Nanobody design against an HTH domain-containing protein from Anaerostipes

Target sequence: MKRRSTEIMQAILRSKENDISAKQFMSRYDISRRTLKNDINEINDFLKTISMEEILITEDGSFKFGGGCLTEKQ

Starting nanobody, numbered sequentially along the chain: QVQLVESGGGSVQAGGSLRLSCAASGSTISRYLMAWFRQAPGKGREGVAVIYGGRPVRDAVKGRFTISQDNAKNTLYLQMNSLKPEDTAMYYCAAFDFARYYGSGPVTLDYFYWGQGTQVTVSS

Modelled complex:
């Protein structure tokens, strides 16, 4: 997992919802939205490994976790 | 590196409660993403609860399990309430060091530090 993806994940895990945005990361790292989405995909592979639901980018550019544990869906 | 030893497992009737502990040594748990995993016979190991930066990231299946840590005692806890027979499994304490895995390929469970596990058995 790339260093940038790890830093983004740590920031998201420590924040309350809506405290951070896609625009903040794009500006901080000088990256496109496509590059940020690739970083989020890498983070979501890690989250899947630990049985967490993925991080989603909302329409207003905020981040949220999906609900619940995958085993509860079954 | 960090060594993890679980305790607090045992047998309990459905509806009961147990508190698991994970004593850590060799490093402080505050530096890690800490987690509880479980593995039932014939199934894969699955994550149950995760805490990072002193803050629960996921506090367990349907709110029945609560993860916490005591940094002064270097100990991770799992409070399990309203236990069901389907919770019967070996429970493992795990730690992941973000600083060790910067720039590495995909992260797998093999990159975690693991305890030996503690058995939880829930009878109907």

All structures and effects described here were computed, and none was confirmed by experiment.

Trial 1. Introduced into the starting design, Gly103Asp produced a predicted gain in binding. In the binder's CDR3 loop, Gly103 had formed a backbone-to-backbone hydrogen bond with target Met1. Aspartate kept it and added a hydrogen bond to the backbone of target Arg3, probably securing the loop against the start of the target chain. This design became the reference, the best so far and the basis for further mutations.

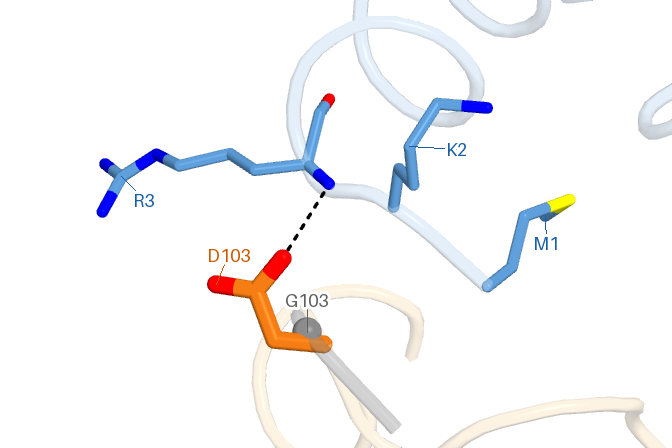
Gly103Asp beside target Met1, Lys2 and Arg3, with the old residue in gray, the new side chain in orange and target residues in blue. Throughout, dashed lines are the polar contacts of just the one model drawn; the discussion ignores those that don't recur across predictions.

Trial 2. Carrying Leu33Tyr, the binder was predicted to attach far less firmly. Leu33, in CDR1, had rested against target Phe46, whereas tyrosine lay against Met9 and Gln10. Binder Tyr52 lost target Leu13, binder Phe98 exchanged Gln10 for Met1, and Asp103 lost its bond to Arg3. The ring was probably too bulky to fit without disturbing its neighbors. Leucine stayed.

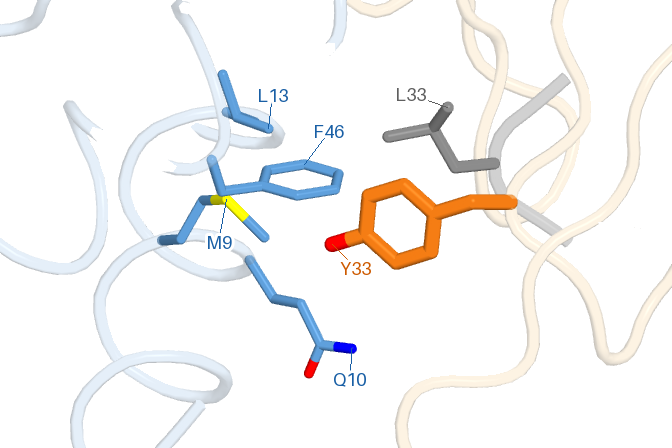
Leu33Tyr with target Met9, Gln10, Leu13 and Phe46.

Trial 3. For predicted binding, Gly105Phe + Phe112Tyr was highly detrimental. In CDR3, Gly105 had made a backbone hydrogen bond with target Met1, and Phe112 had covered the hydrophobic target residues Phe46 and Ile50. The variant could not be placed reliably on the target, so its contacts were unknown and neither mutation could be singled out. Both were discarded.

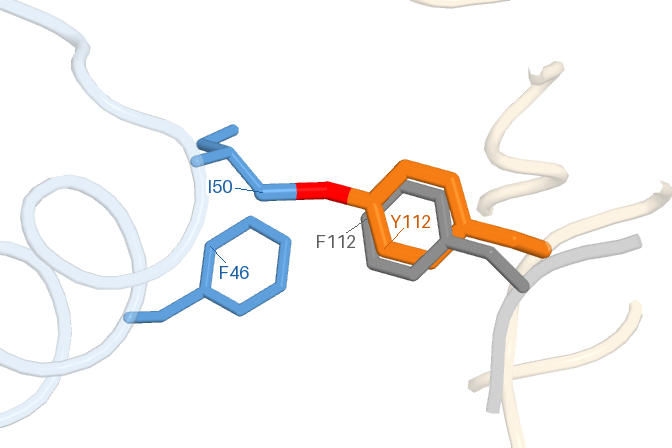
Phe112Tyr with target Phe46 and Ile50.

Trial 4. Leu33Ile + Arg55Gly had no expected effect on affinity. Isoleucine preserved the contact with target Phe46 and also reached Leu13. In CDR2, glycine gave up Arg55's hydrogen bond to the backbone of target Ser15, while binder Pro56 settled against Arg14 and Ser15. Other contacts shifted too, including the loss of a salt bridge between binder Arg58 and target Glu53. Gains and losses may have canceled, and the reference was unchanged.

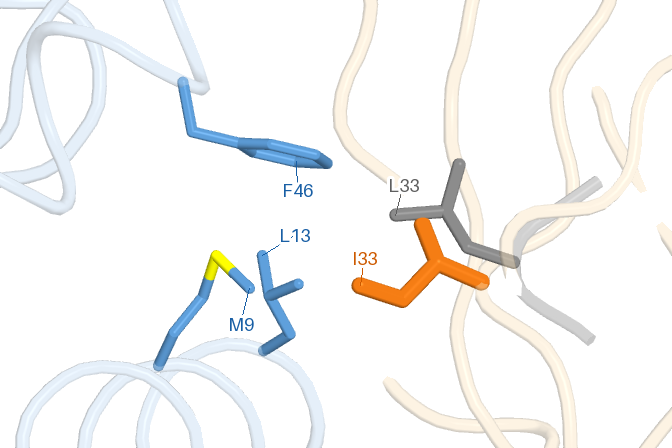
Leu33Ile with target Met9, Leu13 and Phe46.

Trial 5. Relative to the reference, Phe96Tyr made the nanobody a better predicted binder. This CDR3 residue lay against target Phe46 both before and after. Tyrosine retained an aromatic ring suited to that partner, but no hydrogen bond to the target appeared for its hydroxyl, so the contacts did not explain the gain. The new reference carried Tyr96 and Asp103.

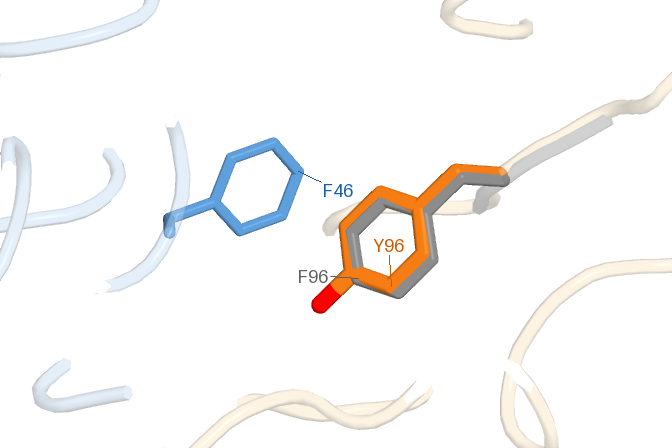
Phe96Tyr with target Phe46.

Trial 6. The Tyr52Val variant seemed, by prediction, to bind less strongly than the reference. Tyr52, in CDR2, had lain along Gln10, Leu13 and Arg14 of a target helix and hydrogen-bonded to Gln10. Valine still touched Leu13 and Arg14 but lost Gln10 altogether, and binder Arg55 lost its bond to the Arg14 backbone. A short, nonpolar side chain apparently could not serve the polar glutamine. Tyrosine was retained.

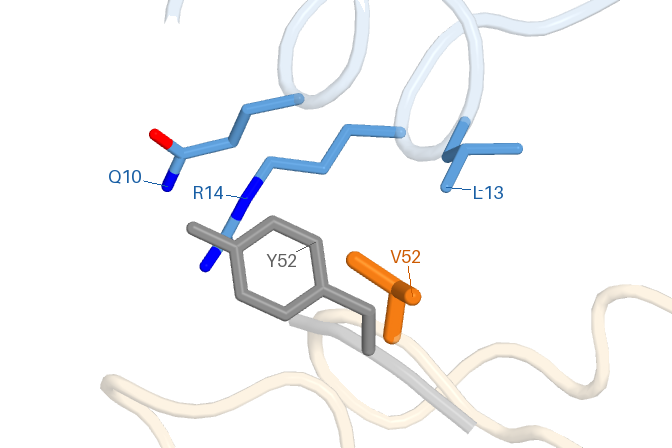
Tyr52Val with target Gln10, Leu13 and Arg14.

Trial 7. Introduced into the reference, Asp103Tyr produced a loss in computed binding. The backbone bond to target Met1 survived, and the ring lay against target Lys2 and Arg3, but the hydrogen bond to the Arg3 backbone disappeared. The added surface contact seemed a poor substitute for a small, negatively charged hydrogen-bond acceptor beside these basic residues. Asp103 stayed.

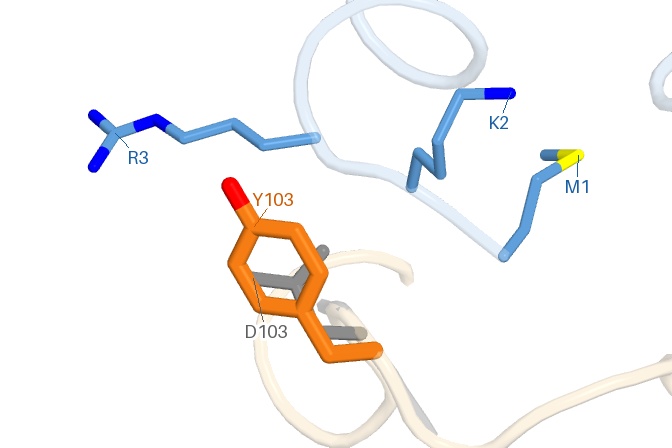
Asp103Tyr with target Met1, Lys2 and Arg3.

Trial 8. With Phe98Tyr, the binder was expected to attach less firmly. Phe98, in CDR3, had bridged target Thr6, Met9, Gln10 and Phe46. Tyrosine kept only the polar Thr6 and Gln10, suggesting that its hydroxyl drew the ring away from the hydrophobic partners. Binder Asp103 also lost its bond to Arg3, and new hydrogen bonds to the target backbone elsewhere did not compensate. The substitution favored at position 96 was rejected here.

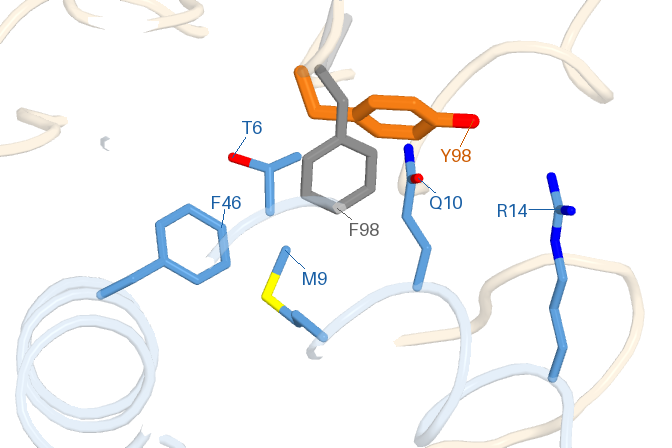
Phe98Tyr with target Thr6, Met9, Gln10, Arg14 and Phe46.

Trial 9. For modelled binding, Ser104Ala was neutral. Either side chain at this CDR3 position only grazed target Met1, so the serine hydroxyl probably contributed little. Binder Val107 gained a contact with target Thr49 without evident benefit, and the reference kept serine.

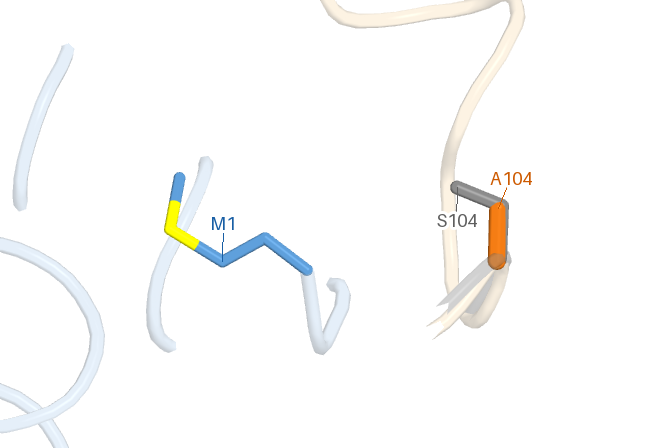
Ser104Ala with target Met1.

Trial 10. The expected effect of Gly105Val on affinity was detrimental. Valine maintained the backbone bond with target Met1, but binder Phe98 lost target Phe46 and binder Tyr102 lost Thr6. Glycine permits backbone shapes that a branched residue resists, and CDR3 may have needed that freedom. This would also fit trial 3, although a second mutation was present there. Gly105 remained.

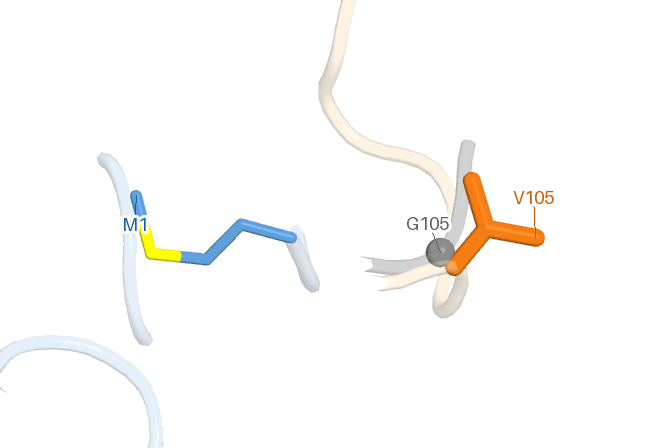
Gly105Val with target Met1.

Trial 11. Compared with the reference, Arg100Ala + Tyr101Asp gave a poorer predicted binder. In CDR3, position 100 had no persistent target contact with either side chain, and position 101 only brushed target Met1 before and after. The contacts did not account for the loss. A change in charge or loop shape was possible, but could not be assigned to either mutation. Neither was kept.

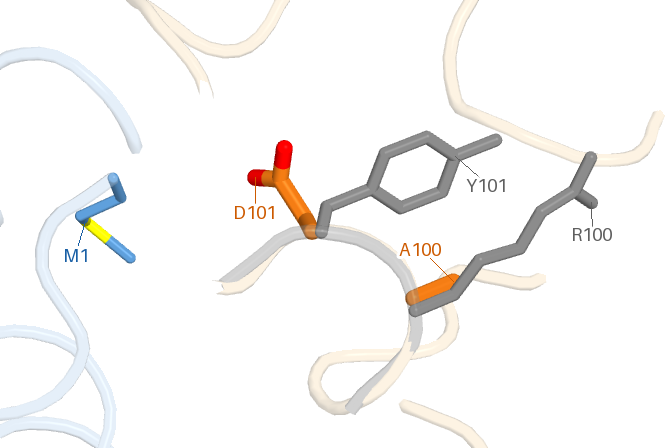
Arg100Ala + Tyr101Asp with target Met1.

Trial 12. The Tyr52Phe variant appeared in the prediction to bind less strongly. Phenylalanine still lay against target Gln10 and Leu13, but lacked the hydrogen bond to Gln10 and the contact with Arg14. Since only the hydroxyl had been removed, and valine had lost the same bond, that group probably mattered beyond the ring itself. Tyr52 stayed.

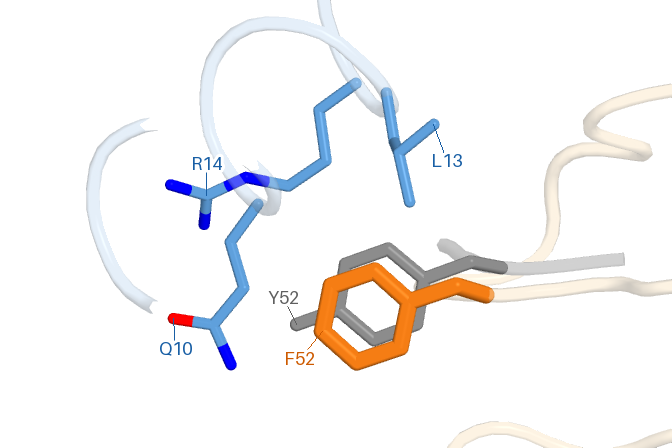
Tyr52Phe with target Gln10, Leu13 and Arg14.

Trial 13. Introducing Tyr102His + Thr108Tyr produced a predicted loss in binding. In CDR3, histidine traded Tyr102's contacts with target Arg3 and Thr6 for a backbone bond with Met1. Thr108 had scarcely reached target Thr49, whereas tyrosine spread over Met1, Asp45, Phe46 and Thr49. The binder shifted on the target, separating its Phe98 from Phe46 and breaking Asp103's bond with Met1. The new contacts apparently cost more valuable ones, though the mutations' separate roles were unresolved. Both were dropped.

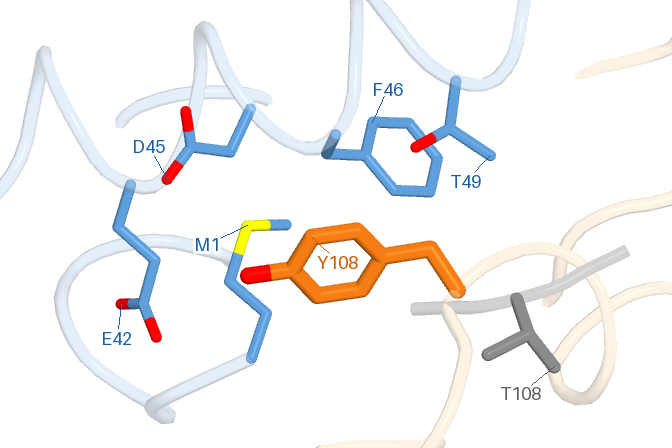
Thr108Tyr with target Met1, Glu42, Asp45, Phe46 and Thr49.

Trial 14. Carrying Arg58Lys + Asp103Leu, the binder was predicted to hold the target less firmly. In CDR2, lysine abandoned Arg58's salt bridge with target Glu53, instead touching Ser51 and Met52 and bonding to the Ser51 backbone. Leu103 kept the backbone bond with target Met1 but, having a nonpolar side chain, lost the one to Arg3. That echoed trial 7, although either mutation could have contributed. The reference stood.

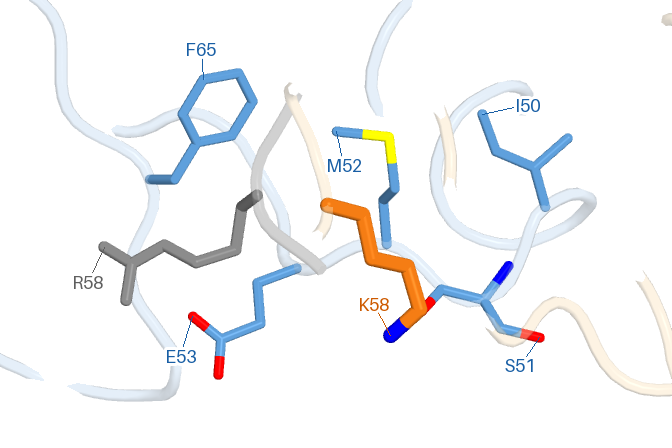
Arg58Lys with target Ile50, Ser51, Met52, Glu53 and Phe65.

Trial 15. Tyr102Leu was neutral for predicted binding. Leucine contacted target Arg3 and Thr6 as tyrosine had, suggesting that this position needed some bulk but no aromatic ring. Binder Asp103 lost its bond to Arg3, perhaps offset by a new backbone bond between binder Tyr101 and target Met1. Tyr102 was retained.

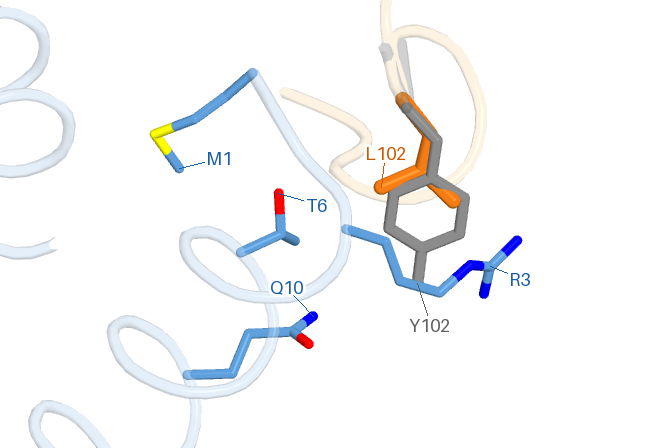
Tyr102Leu with target Met1, Arg3, Thr6 and Gln10.

Trial 16. The expected effect of Leu33Phe on affinity was strongly detrimental. Phenylalanine kept target Phe46 and added Ile50, but binder Tyr52 lost Arg14, Phe98 lost Gln10, and Asp103 lost its bond to Arg3. The resemblance to Leu33Tyr pointed to ring bulk as the likely problem, especially as isoleucine had been tolerated in trial 4. Leu33 stayed.

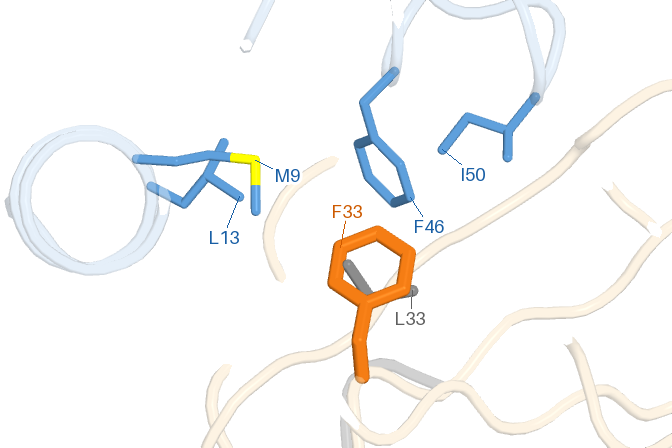
Leu33Phe with target Met9, Leu13, Phe46 and Ile50.

Trial 17. Relative to the reference, Tyr96Leu made the nanobody a poorer binder in the prediction. Leucine still touched target Phe46, but binder Tyr52 lost its hydrogen bond to Gln10 and its contact with Arg14, while gaining Met9. Tyr96 may therefore have helped hold the surrounding interface in position, and it was kept.

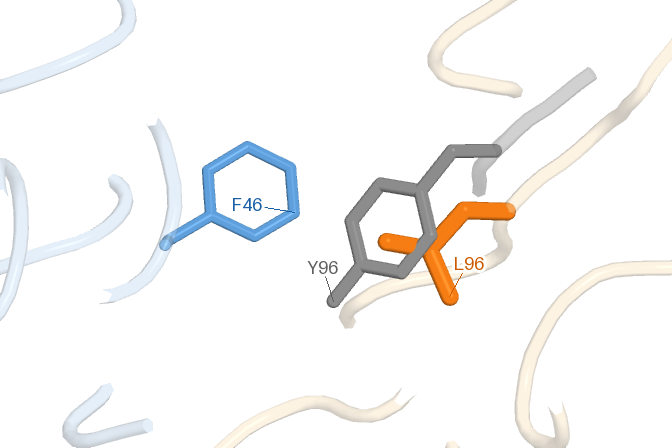
Tyr96Leu with target Phe46.

Trial 18. The Arg55Gly + Val57Ala variant was computed to bind more strongly than the reference. In CDR2, glycine gave up a hydrogen bond to the backbone of target Arg14, and alanine gave up contacts with Leu13 and Phe65. Binder Arg58 also lost its salt bridge with Glu53. However, binder Pro56 met target Ser15, framework Gly47 gained a backbone bond with target Ile50, and Val107 replaced Leu109 against target Thr49. Smaller side chains may have let the binder seat better. Neither mutation was tested alone, and both were carried forward.

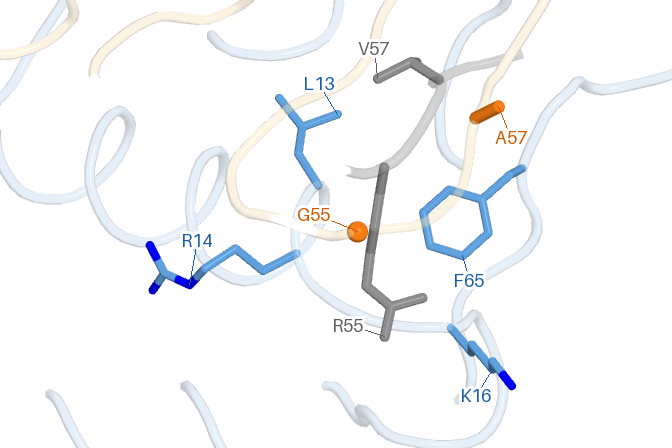
Arg55Gly + Val57Ala with target Leu13, Arg14, Lys16 and Phe65.

The best design overall carried Arg55Gly + Val57Ala + Phe96Tyr + Gly103Asp. Its interface was modelled with confidence, and its predicted binding was far better than that of the starting nanobody.

Final sequence: QVQLVESGGGSVQAGGSLRLSCAASGSTISRYLMAWFRQAPGKGREGVAVIYGGGPARDAVKGRFTISQDNAKNTLYLQMNSLKPEDTAMYYCAAYDFARYYDSGPVTLDYFYWGQGTQVTVSS

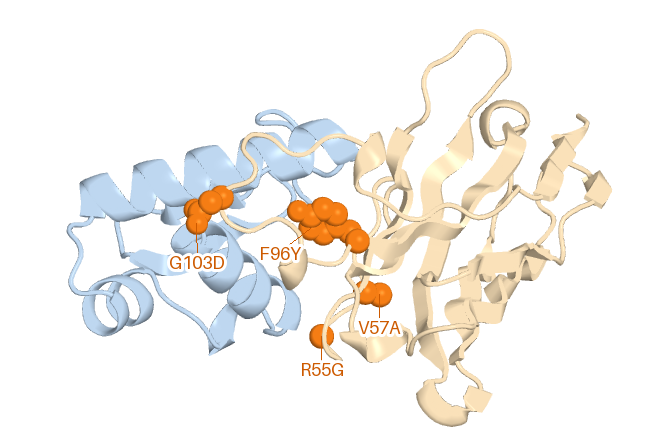
The final complex, with the target in pale blue, the binder in pale orange and side chains differing from the start as orange spheres.

The predictions favored hydrophobic and aromatic cover for the target's helical Phe46 and Ile50. Binder Leu33, Tyr96, Phe98 and Val107 met Phe46, while Phe37 and Phe112 met Ile50. Position 33 suited a medium aliphatic side chain, position 96 preferred tyrosine, and position 98 preferred phenylalanine, which also reached the target helix from Thr6 to Leu13. On that helix, target Gln10 was best served by the hydrogen-bonding ring of binder Tyr52.

At the start of the target chain, the predictions favored Asp103, bonded to the backbones of Met1 and Arg3, together with glycine at binder position 105. Positions 102 and 104 tolerated leucine and alanine, respectively. In CDR2, small residues at 55 and 57 were favored as a pair, with Pro56 and Arg58 meeting the target loop at Ser15.

The changes to avoid, by these predictions, were aromatic rings at binder position 33, removal of the hydroxyl at 52 or 96, addition of one at 98, and bulky replacements at 103 or 105. Extra contacts from a larger side chain were not favored when they came at the expense of established ones.